Biochemist: What is the target, and where does the binder sit?

Structural biologist: It is a DUF1330 domain-containing protein from Actinomycetes. A helical minibinder of 94 residues lies across a helical stretch of its surface and the neighbouring strands. All structures and effects here come from computation, and none from experiment.

Biochemist: The target sequence is: MSDAPEGPIRLCCLLWAHGGEAEALHAYEDRVLKLISEHGGEVVHRAFADDAPGQPDEVQLFRFPDQASLDAYLSDERRTALSAERDAAVARTELFPVRF

The starting binder is: NAFYALLSYLMSYLERLFKRYGSELSLRAIYVEYHGDLKTLLKRYEAGSPAEQKKVEAHLARAGENLFRFVRDFKAKYRARKRARGEPVSEDDQ

The two are predicted to dock like this:
Amino acid sequence: MSDAPEGPIRLCCLLWAHGGEAEALHAYEDRVLKLISEHGGEVVHRAFADDAPGQPDEVQLFRFPDQASLDAYLSDERRTALSAERDAAVARTELFPVRF
Amino acid sequence: NAFYALLSYLMSYLERLFKRYGSELSLRAIYVEYHGDLKTLLKRYEAGSPAEQKKVEAHLARAGENLFRFVRDFKAKYRARKRARGEPVSEDDQ
Repeated sequence: MSDAPEGPIRLCCLLWAHGGEAEALHAYEDRVLKLISEHGGEVVHRAFADDAPGQPDEVQLFRFPDQASLDAYLSDERRTALSAERDAAVARTELFPVRF
Repeated sequence: NAFYALLSYLMSYLERLFKRYGSELSLRAIYVEYHGDLKTLLKRYEAGSPAEQKKVEAHLARAGENLFRFVRDFKAKYRARKRARGEPVSEDDQ
């Protein structure tokens, strides 16, 4: 029960699509990111990269008020209903805490 | 059967990862997400027709492959961070 008392969770997410699947990745993210505000979170910024070797297709900055809110978003059944789309489109994800 | 065997394996794998890496925010996030995914797949399998069960089996296999890829990438970055800080890297982090 020690993971609840921390302050806001601030995250950077980098996403790479499978070859030829960048639009599917963006569409999947369009759908799941809309759920963030229902869990008290906020998409602070969302950037779409130009087509270039090695770089991610999307860069996202978001925050949640606490760990429980982030966990609820990640396990939201509406999100998990889309996991087939995620797995088909997203080849690689990096997720890490940041300051802003 | 093969579905339950794979599901049980992946659940156990997630628990071991969480035990070792659960203080790492990125690993905790994937644990929470995939744990929810696996529970949803179990519900669909148990409620599904034989045709739906086949789809769920295929999805479970893909989820497993993606999880293994994430963990490989996570561990590579985890090891790199330890090396950059001058800290030892465990065999268990391979």

What does R28V do, in the binder's second helix?

Structural biologist: Predicted affinity falls sharply. Arg28 rests against target Gln67 and forms a salt bridge with target Asp71. Valine has neither the reach nor the charge for that, and the variant cannot be placed reliably on the target. The starting design remains the incumbent, our best so far.

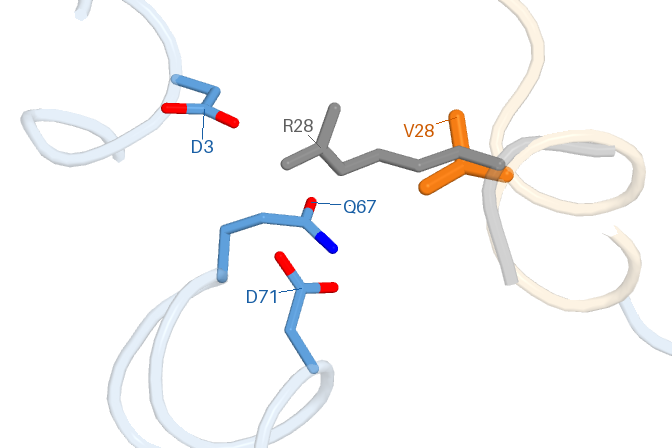
R28V overlaid on the earlier pose near target Gln67 and Asp71, with the old side chain gray, the new one orange and target residues blue. Here and below, any dashes link polar atoms that lie close in one sampled model; only those that persist from model to model count as bonds in the text.

Biochemist: And A29W, next door?

Structural biologist: Predicted affinity is about the same. Ala29 only grazes target Leu74 and Leu95, while tryptophan packs against both and reaches target Leu11, Phe62 and Leu70. Binder Thr40, however, loses its hydrogen bond to target Thr80. The swap is not kept.

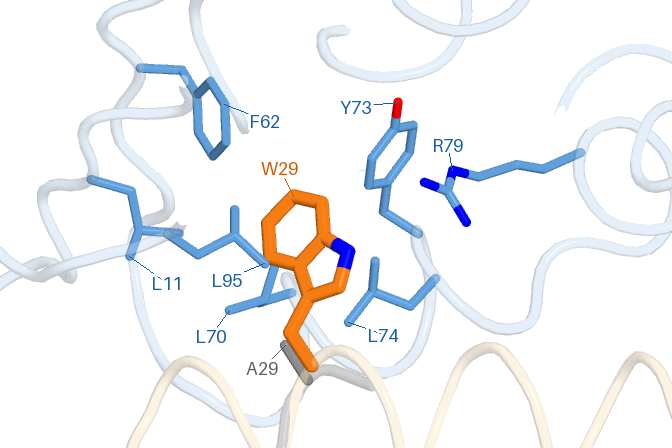
A29W among target Leu11, Phe62, Leu70, Leu74 and Leu95.

Biochemist: What about R62M, in the third helix?

Structural biologist: The predicted effect is neutral. Methionine lies against target Asp87, which arginine merely brushes, but a nonpolar group probably offers a carboxylate little. Arg62 stays.

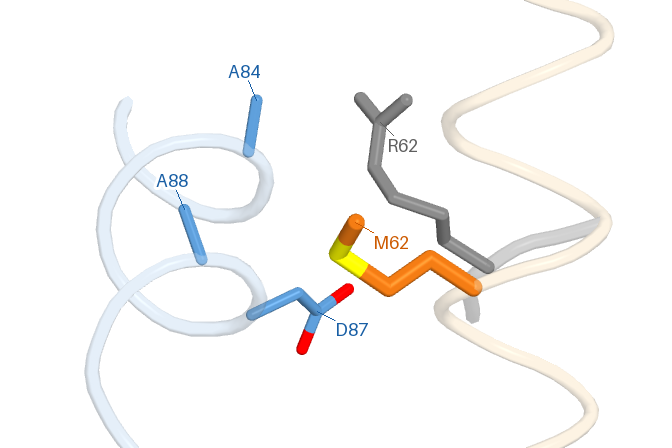
R62M beside target Ala84, Asp87 and Ala88.

Biochemist: How does A29I fare?

Structural biologist: Predicted affinity hardly moves. Isoleucine contacts target Leu11, Leu70, Leu74 and Leu95, while binder Leu25 loses touch with Leu11. Neither larger residue gains from filling this hydrophobic patch, so alanine remains.

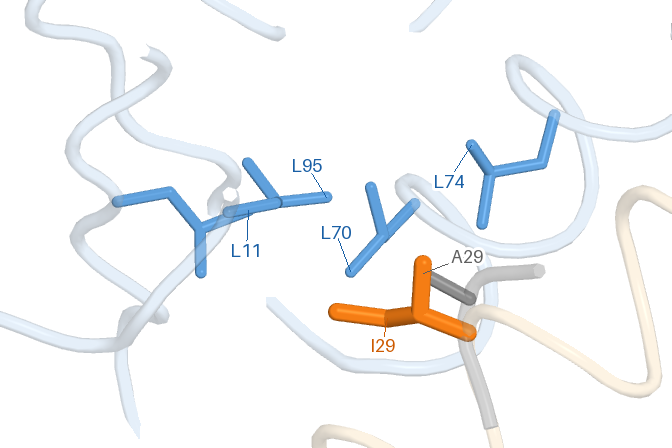
A29I with target Leu11, Leu70, Leu74 and Leu95.

Biochemist: And the pair R28M/H59R?

Structural biologist: It is predicted to destabilize the complex greatly, leaving no dependable pose. Methionine cannot keep the salt bridge to target Asp71. In the third helix, arginine replaces a histidine that hydrogen-bonds to target Ser83 and touches Ala84. Either swap could be responsible.

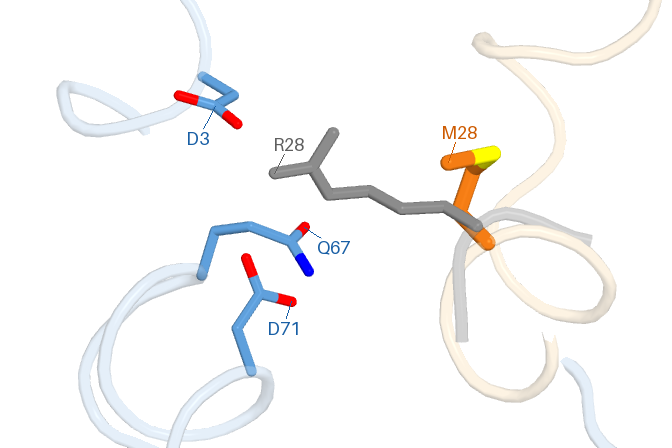
R28M superimposed on the earlier pose, near target Gln67 and Asp71.

Biochemist: What happens with R28F/R62K?

Structural biologist: Predicted affinity is far lower, and the placement is again uncertain. Lysine keeps the charge at binder position 62, which already tolerates methionine, so suspicion falls on Phe28. All three variants lacking Arg28 do badly, suggesting that hydrophobic bulk cannot replace its salt bridge.

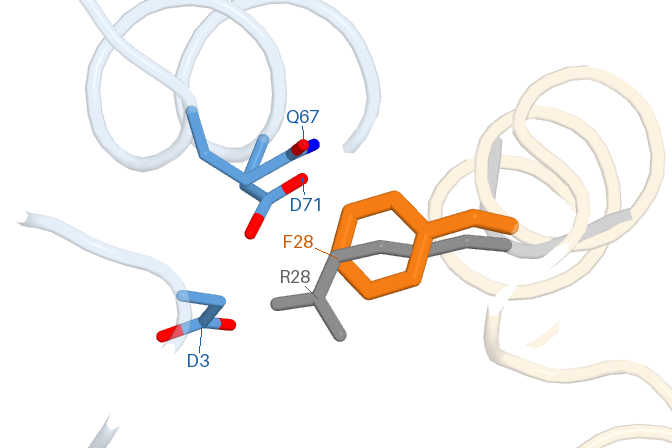
R28F laid over the earlier pose, beside target Gln67 and Asp71.

Biochemist: What of V32N, in the second helix?

Structural biologist: The predicted effect is strongly negative. Val32 packs against target Asp71 and Leu74, whereas the asparagine variant has no convincing binding mode. Burying a polar amide beside leucine probably costs hydration without supplying good hydrogen bonds.

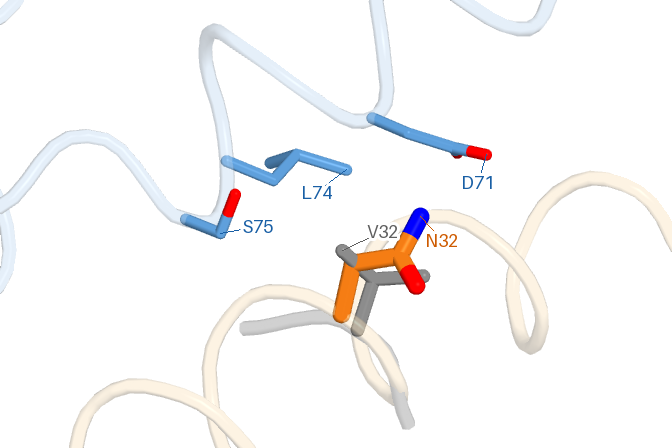
V32N overlaid on the earlier pose, with target Asp71, Leu74 and Ser75.

Biochemist: And Y34R?

Structural biologist: Predicted affinity rises substantially, and this variant becomes the incumbent. The contacts do not explain why. Both tyrosine and arginine lie against target Arg86, and the swap brings two positive charges together. Elsewhere, binder Thr40 just trades its hydrogen bond with target Thr80 for packing.

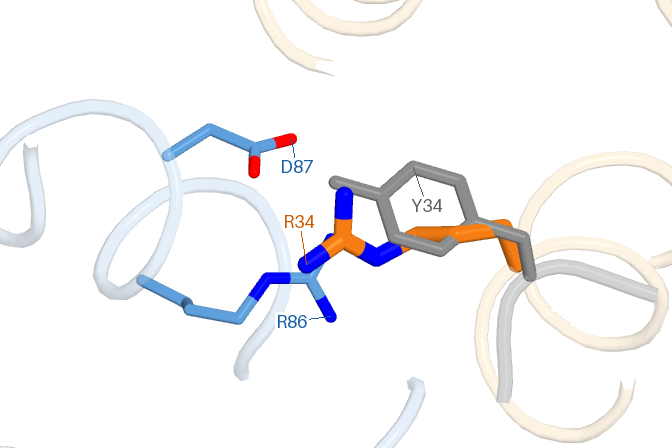
Y34R beside target Arg86 and Asp87.

Biochemist: With Arg34 in place, what does E33I/D37L do?

Structural biologist: Predicted affinity decreases steeply, and no trustworthy pose emerges. In the second helix, Glu33 forms salt bridges with target Arg79 and Arg86, and Asp37 also pairs with Arg86. Hydrophobic replacements presumably leave those arginines uncompensated, though I cannot separate the two swaps.

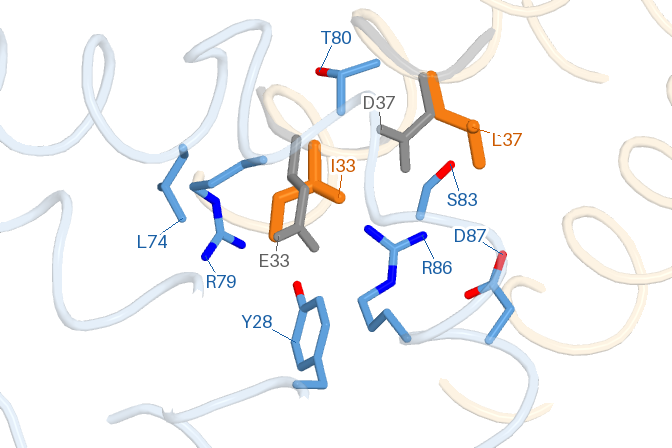
E33I/D37L superimposed on the earlier pose, near target Arg79, Ser83 and Arg86.

Biochemist: How about L25N/R62Y?

Structural biologist: It has a large negative predicted effect, with no reliable placement. Leu25, in the second helix, sits against target Leu11 and Pro97, while Arg62 only skims target His18, Asp87 and Ala88. Losing leucine's hydrophobic contact seems the likelier cause, but tyrosine may contribute.

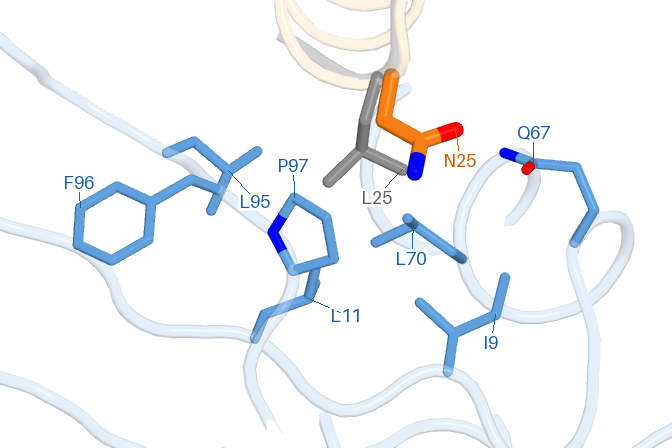
L25N laid over the earlier pose, with target Leu11, Leu95 and Pro97.

Biochemist: And S26E, in the second helix?

Structural biologist: That swap is predicted to stabilize the complex, and it joins the incumbent. Serine simply touches target Leu95, whereas glutamate hydrogen-bonds to that strand residue's backbone, which may outweigh the nearby negative charge of target Glu94. Binder Thr40 also regains its hydrogen bond to target Thr80, and binder Lys43 pairs with target Glu77.

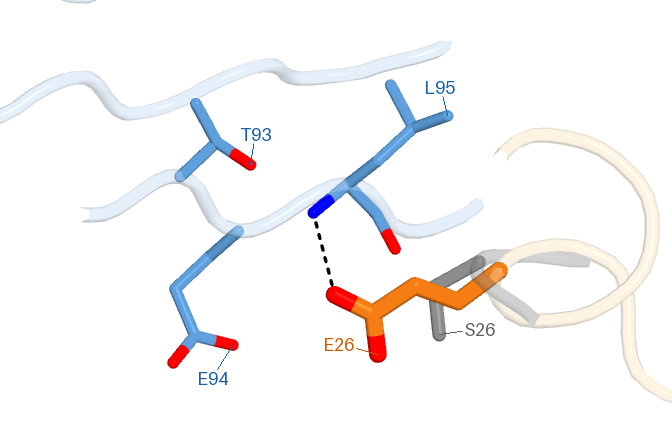
S26E alongside target Thr93, Glu94 and Leu95.

Biochemist: What does H59D/K77R do, in the third helix?

Structural biologist: Predicted affinity increases, and both swaps carry forward. In the outgoing incumbent, His59 contacts target Ser83 and Ala84 and hydrogen-bonds to Asp87; aspartate keeps only the Ala84 contact. Arg77 preserves lysine's salt bridge to target Glu94. Meanwhile, binder Arg62 settles against target Asp87, binder Asn66 bonds to that residue's backbone, and binder Glu26 no longer crowds target Glu94. The benefit may be indirect, and this variant alone cannot assign it.

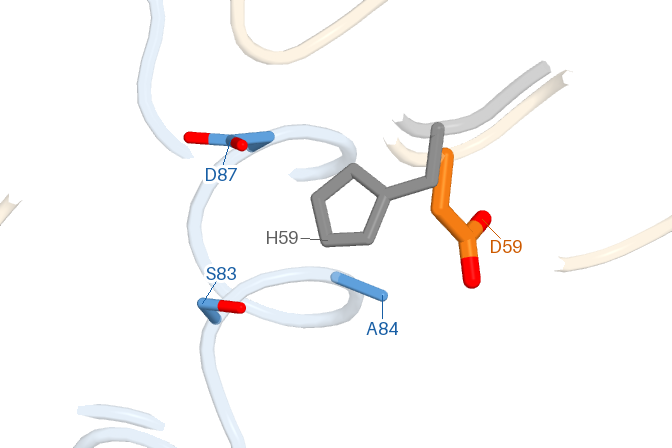
H59D near target Ser83, Ala84 and Asp87.

Biochemist: And N66S, in the same helix?

Structural biologist: Predicted affinity holds steady. Serine still touches target Asp87 and hydrogen-bonds to it, but loses asparagine's bond to the backbone, which therefore looks dispensable. The incumbent keeps Asn66.

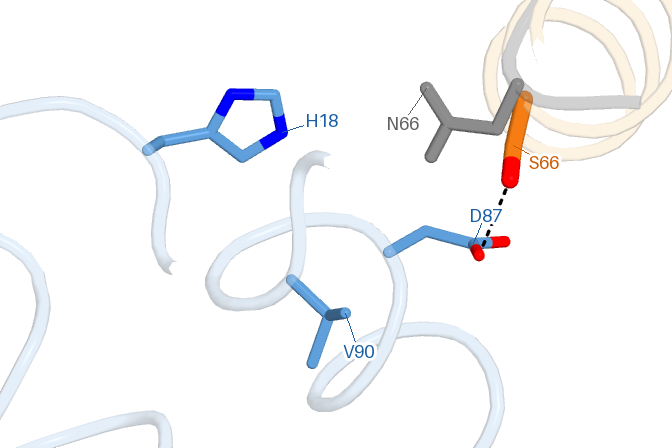
N66S with target His18, Asp87 and Val90.

Biochemist: How does E26G/E33Q compare?

Structural biologist: Predicted affinity is lower, so neither swap is kept. Glycine gives up the backbone hydrogen bond to target Leu95. Gln33 packs against target Leu74 and Arg79 and hydrogen-bonds to Arg86, but both of glutamate's salt bridges disappear. Either loss could matter, and a new bond from binder Arg69 to the backbone of target Ala91 does not make up the difference.

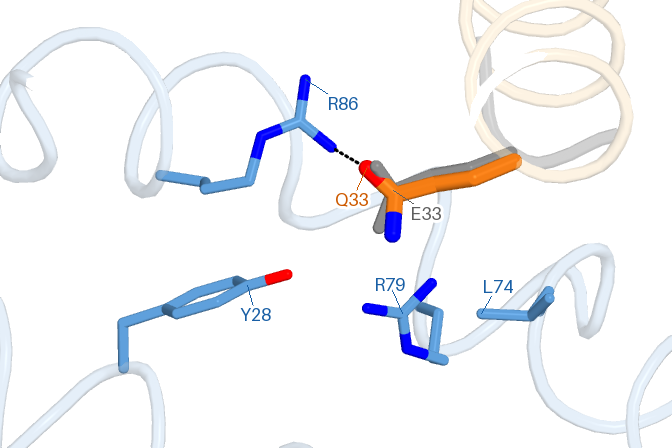
E33Q among target Leu74, Arg79 and Arg86.

Biochemist: What about the reversal R77K?

Structural biologist: The predicted effect is negligible, and Arg77 stays. Lysine still touches target Glu94, here without the salt bridge. Binder Glu26 loses its hold on target Leu95, while binder Arg69 and Phe70 gain contacts around target Ala91. Since Asp59 does about as well with either residue, H59D probably supplies most of the earlier pair's gain.

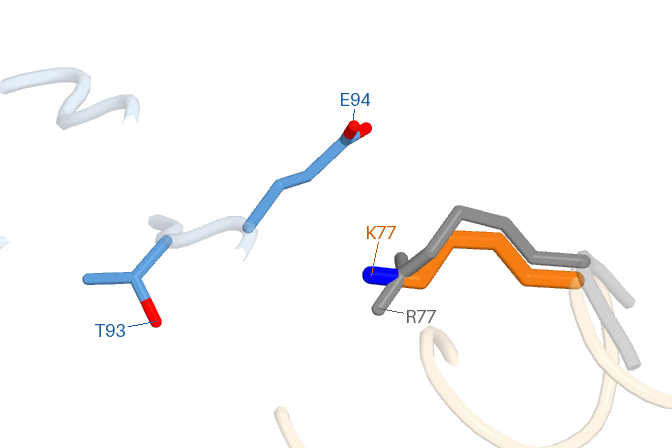
R77K beside target Thr93 and Glu94.

Biochemist: And D73L, in the third helix?

Structural biologist: Predicted affinity is essentially unchanged. Asp73 has no persistent partner, whereas leucine leans on target Arg92. Binder Arg69 and Phe70 pick up target Ala91, while binder Glu26 loses its packing against target Leu95. These shifts may cancel, and the incumbent stands.

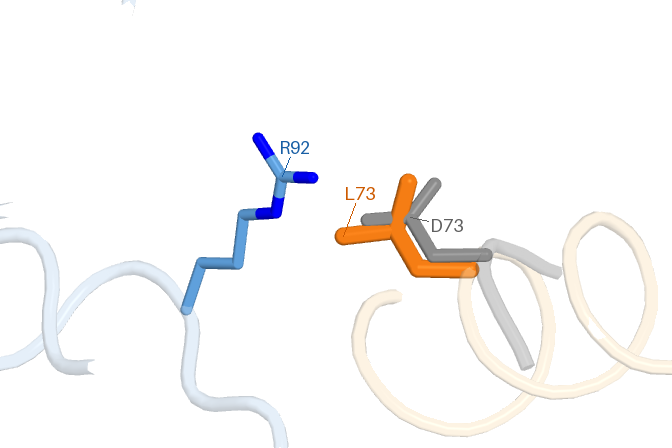
D73L next to target Arg92.

Biochemist: What does G36A do, in the second helix?

Structural biologist: It is predicted neither to stabilize nor to destabilize the complex appreciably. Glycine scarcely reaches target Thr80, and alanine's methyl group meets target Ser75. That small contact apparently adds little, so Gly36 remains.

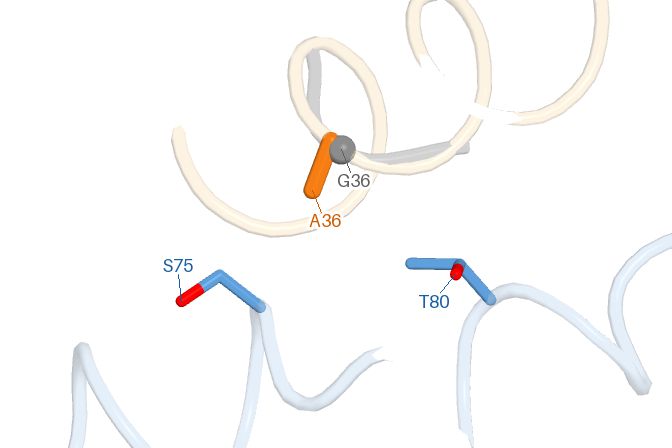
G36A with target Ser75 and Thr80.

Biochemist: Which design ranks highest overall?

Structural biologist: The one carrying S26E/Y34R/H59D/K77R. Its predicted affinity is far higher than the starting design's, and its interface is modelled with confidence.

Its sequence is: NAFYALLSYLMSYLERLFKRYGSELELRAIYVERHGDLKTLLKRYEAGSPAEQKKVEADLARAGENLFRFVRDFKARYRARKRARGEPVSEDDQ

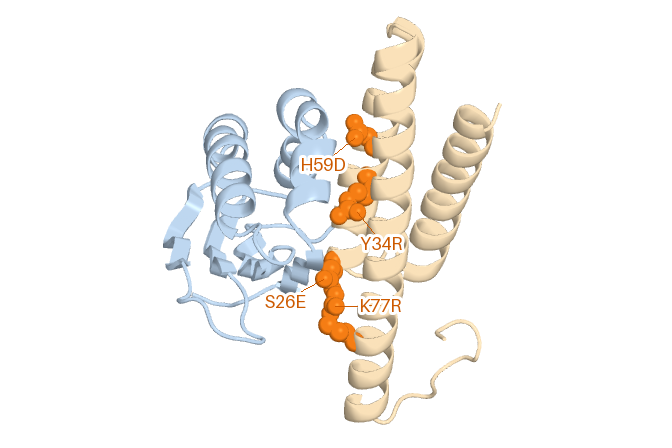
The final complex, with the target pale blue, the binder pale orange and the side chains of S26E/Y34R/H59D/K77R as orange spheres.

Biochemist: So what does this target want from a binder?

Structural biologist: The predictions favor a second helix that combines matched charges with hydrophobic packing. Binder Arg28 pairs with target Asp71, and acidic residues at binder positions 33 and 37 face target Arg79 and Arg86. Nonpolar side chains suit binder position 32, near target Asp71 and Leu74, and probably position 25, against target Leu11.

They also favor binder Glu26, within reach of the target's Leu95 backbone, and probably Asp59 beside target Ala84. Arginine is strongly preferred to tyrosine at binder position 34, although simple charge matching would argue against it. In the third helix, asparagine or serine serves at 66, facing target Asp87, and arginine or lysine at 77, facing target Glu94.

Extra hydrophobic contact at binder positions 29, 36, 62 or 73 brings no predicted gain. The swaps to avoid are those that make position 28 hydrophobic, put a polar amide at 32 or probably 25, or strip the negative charges from 33 and 37 together.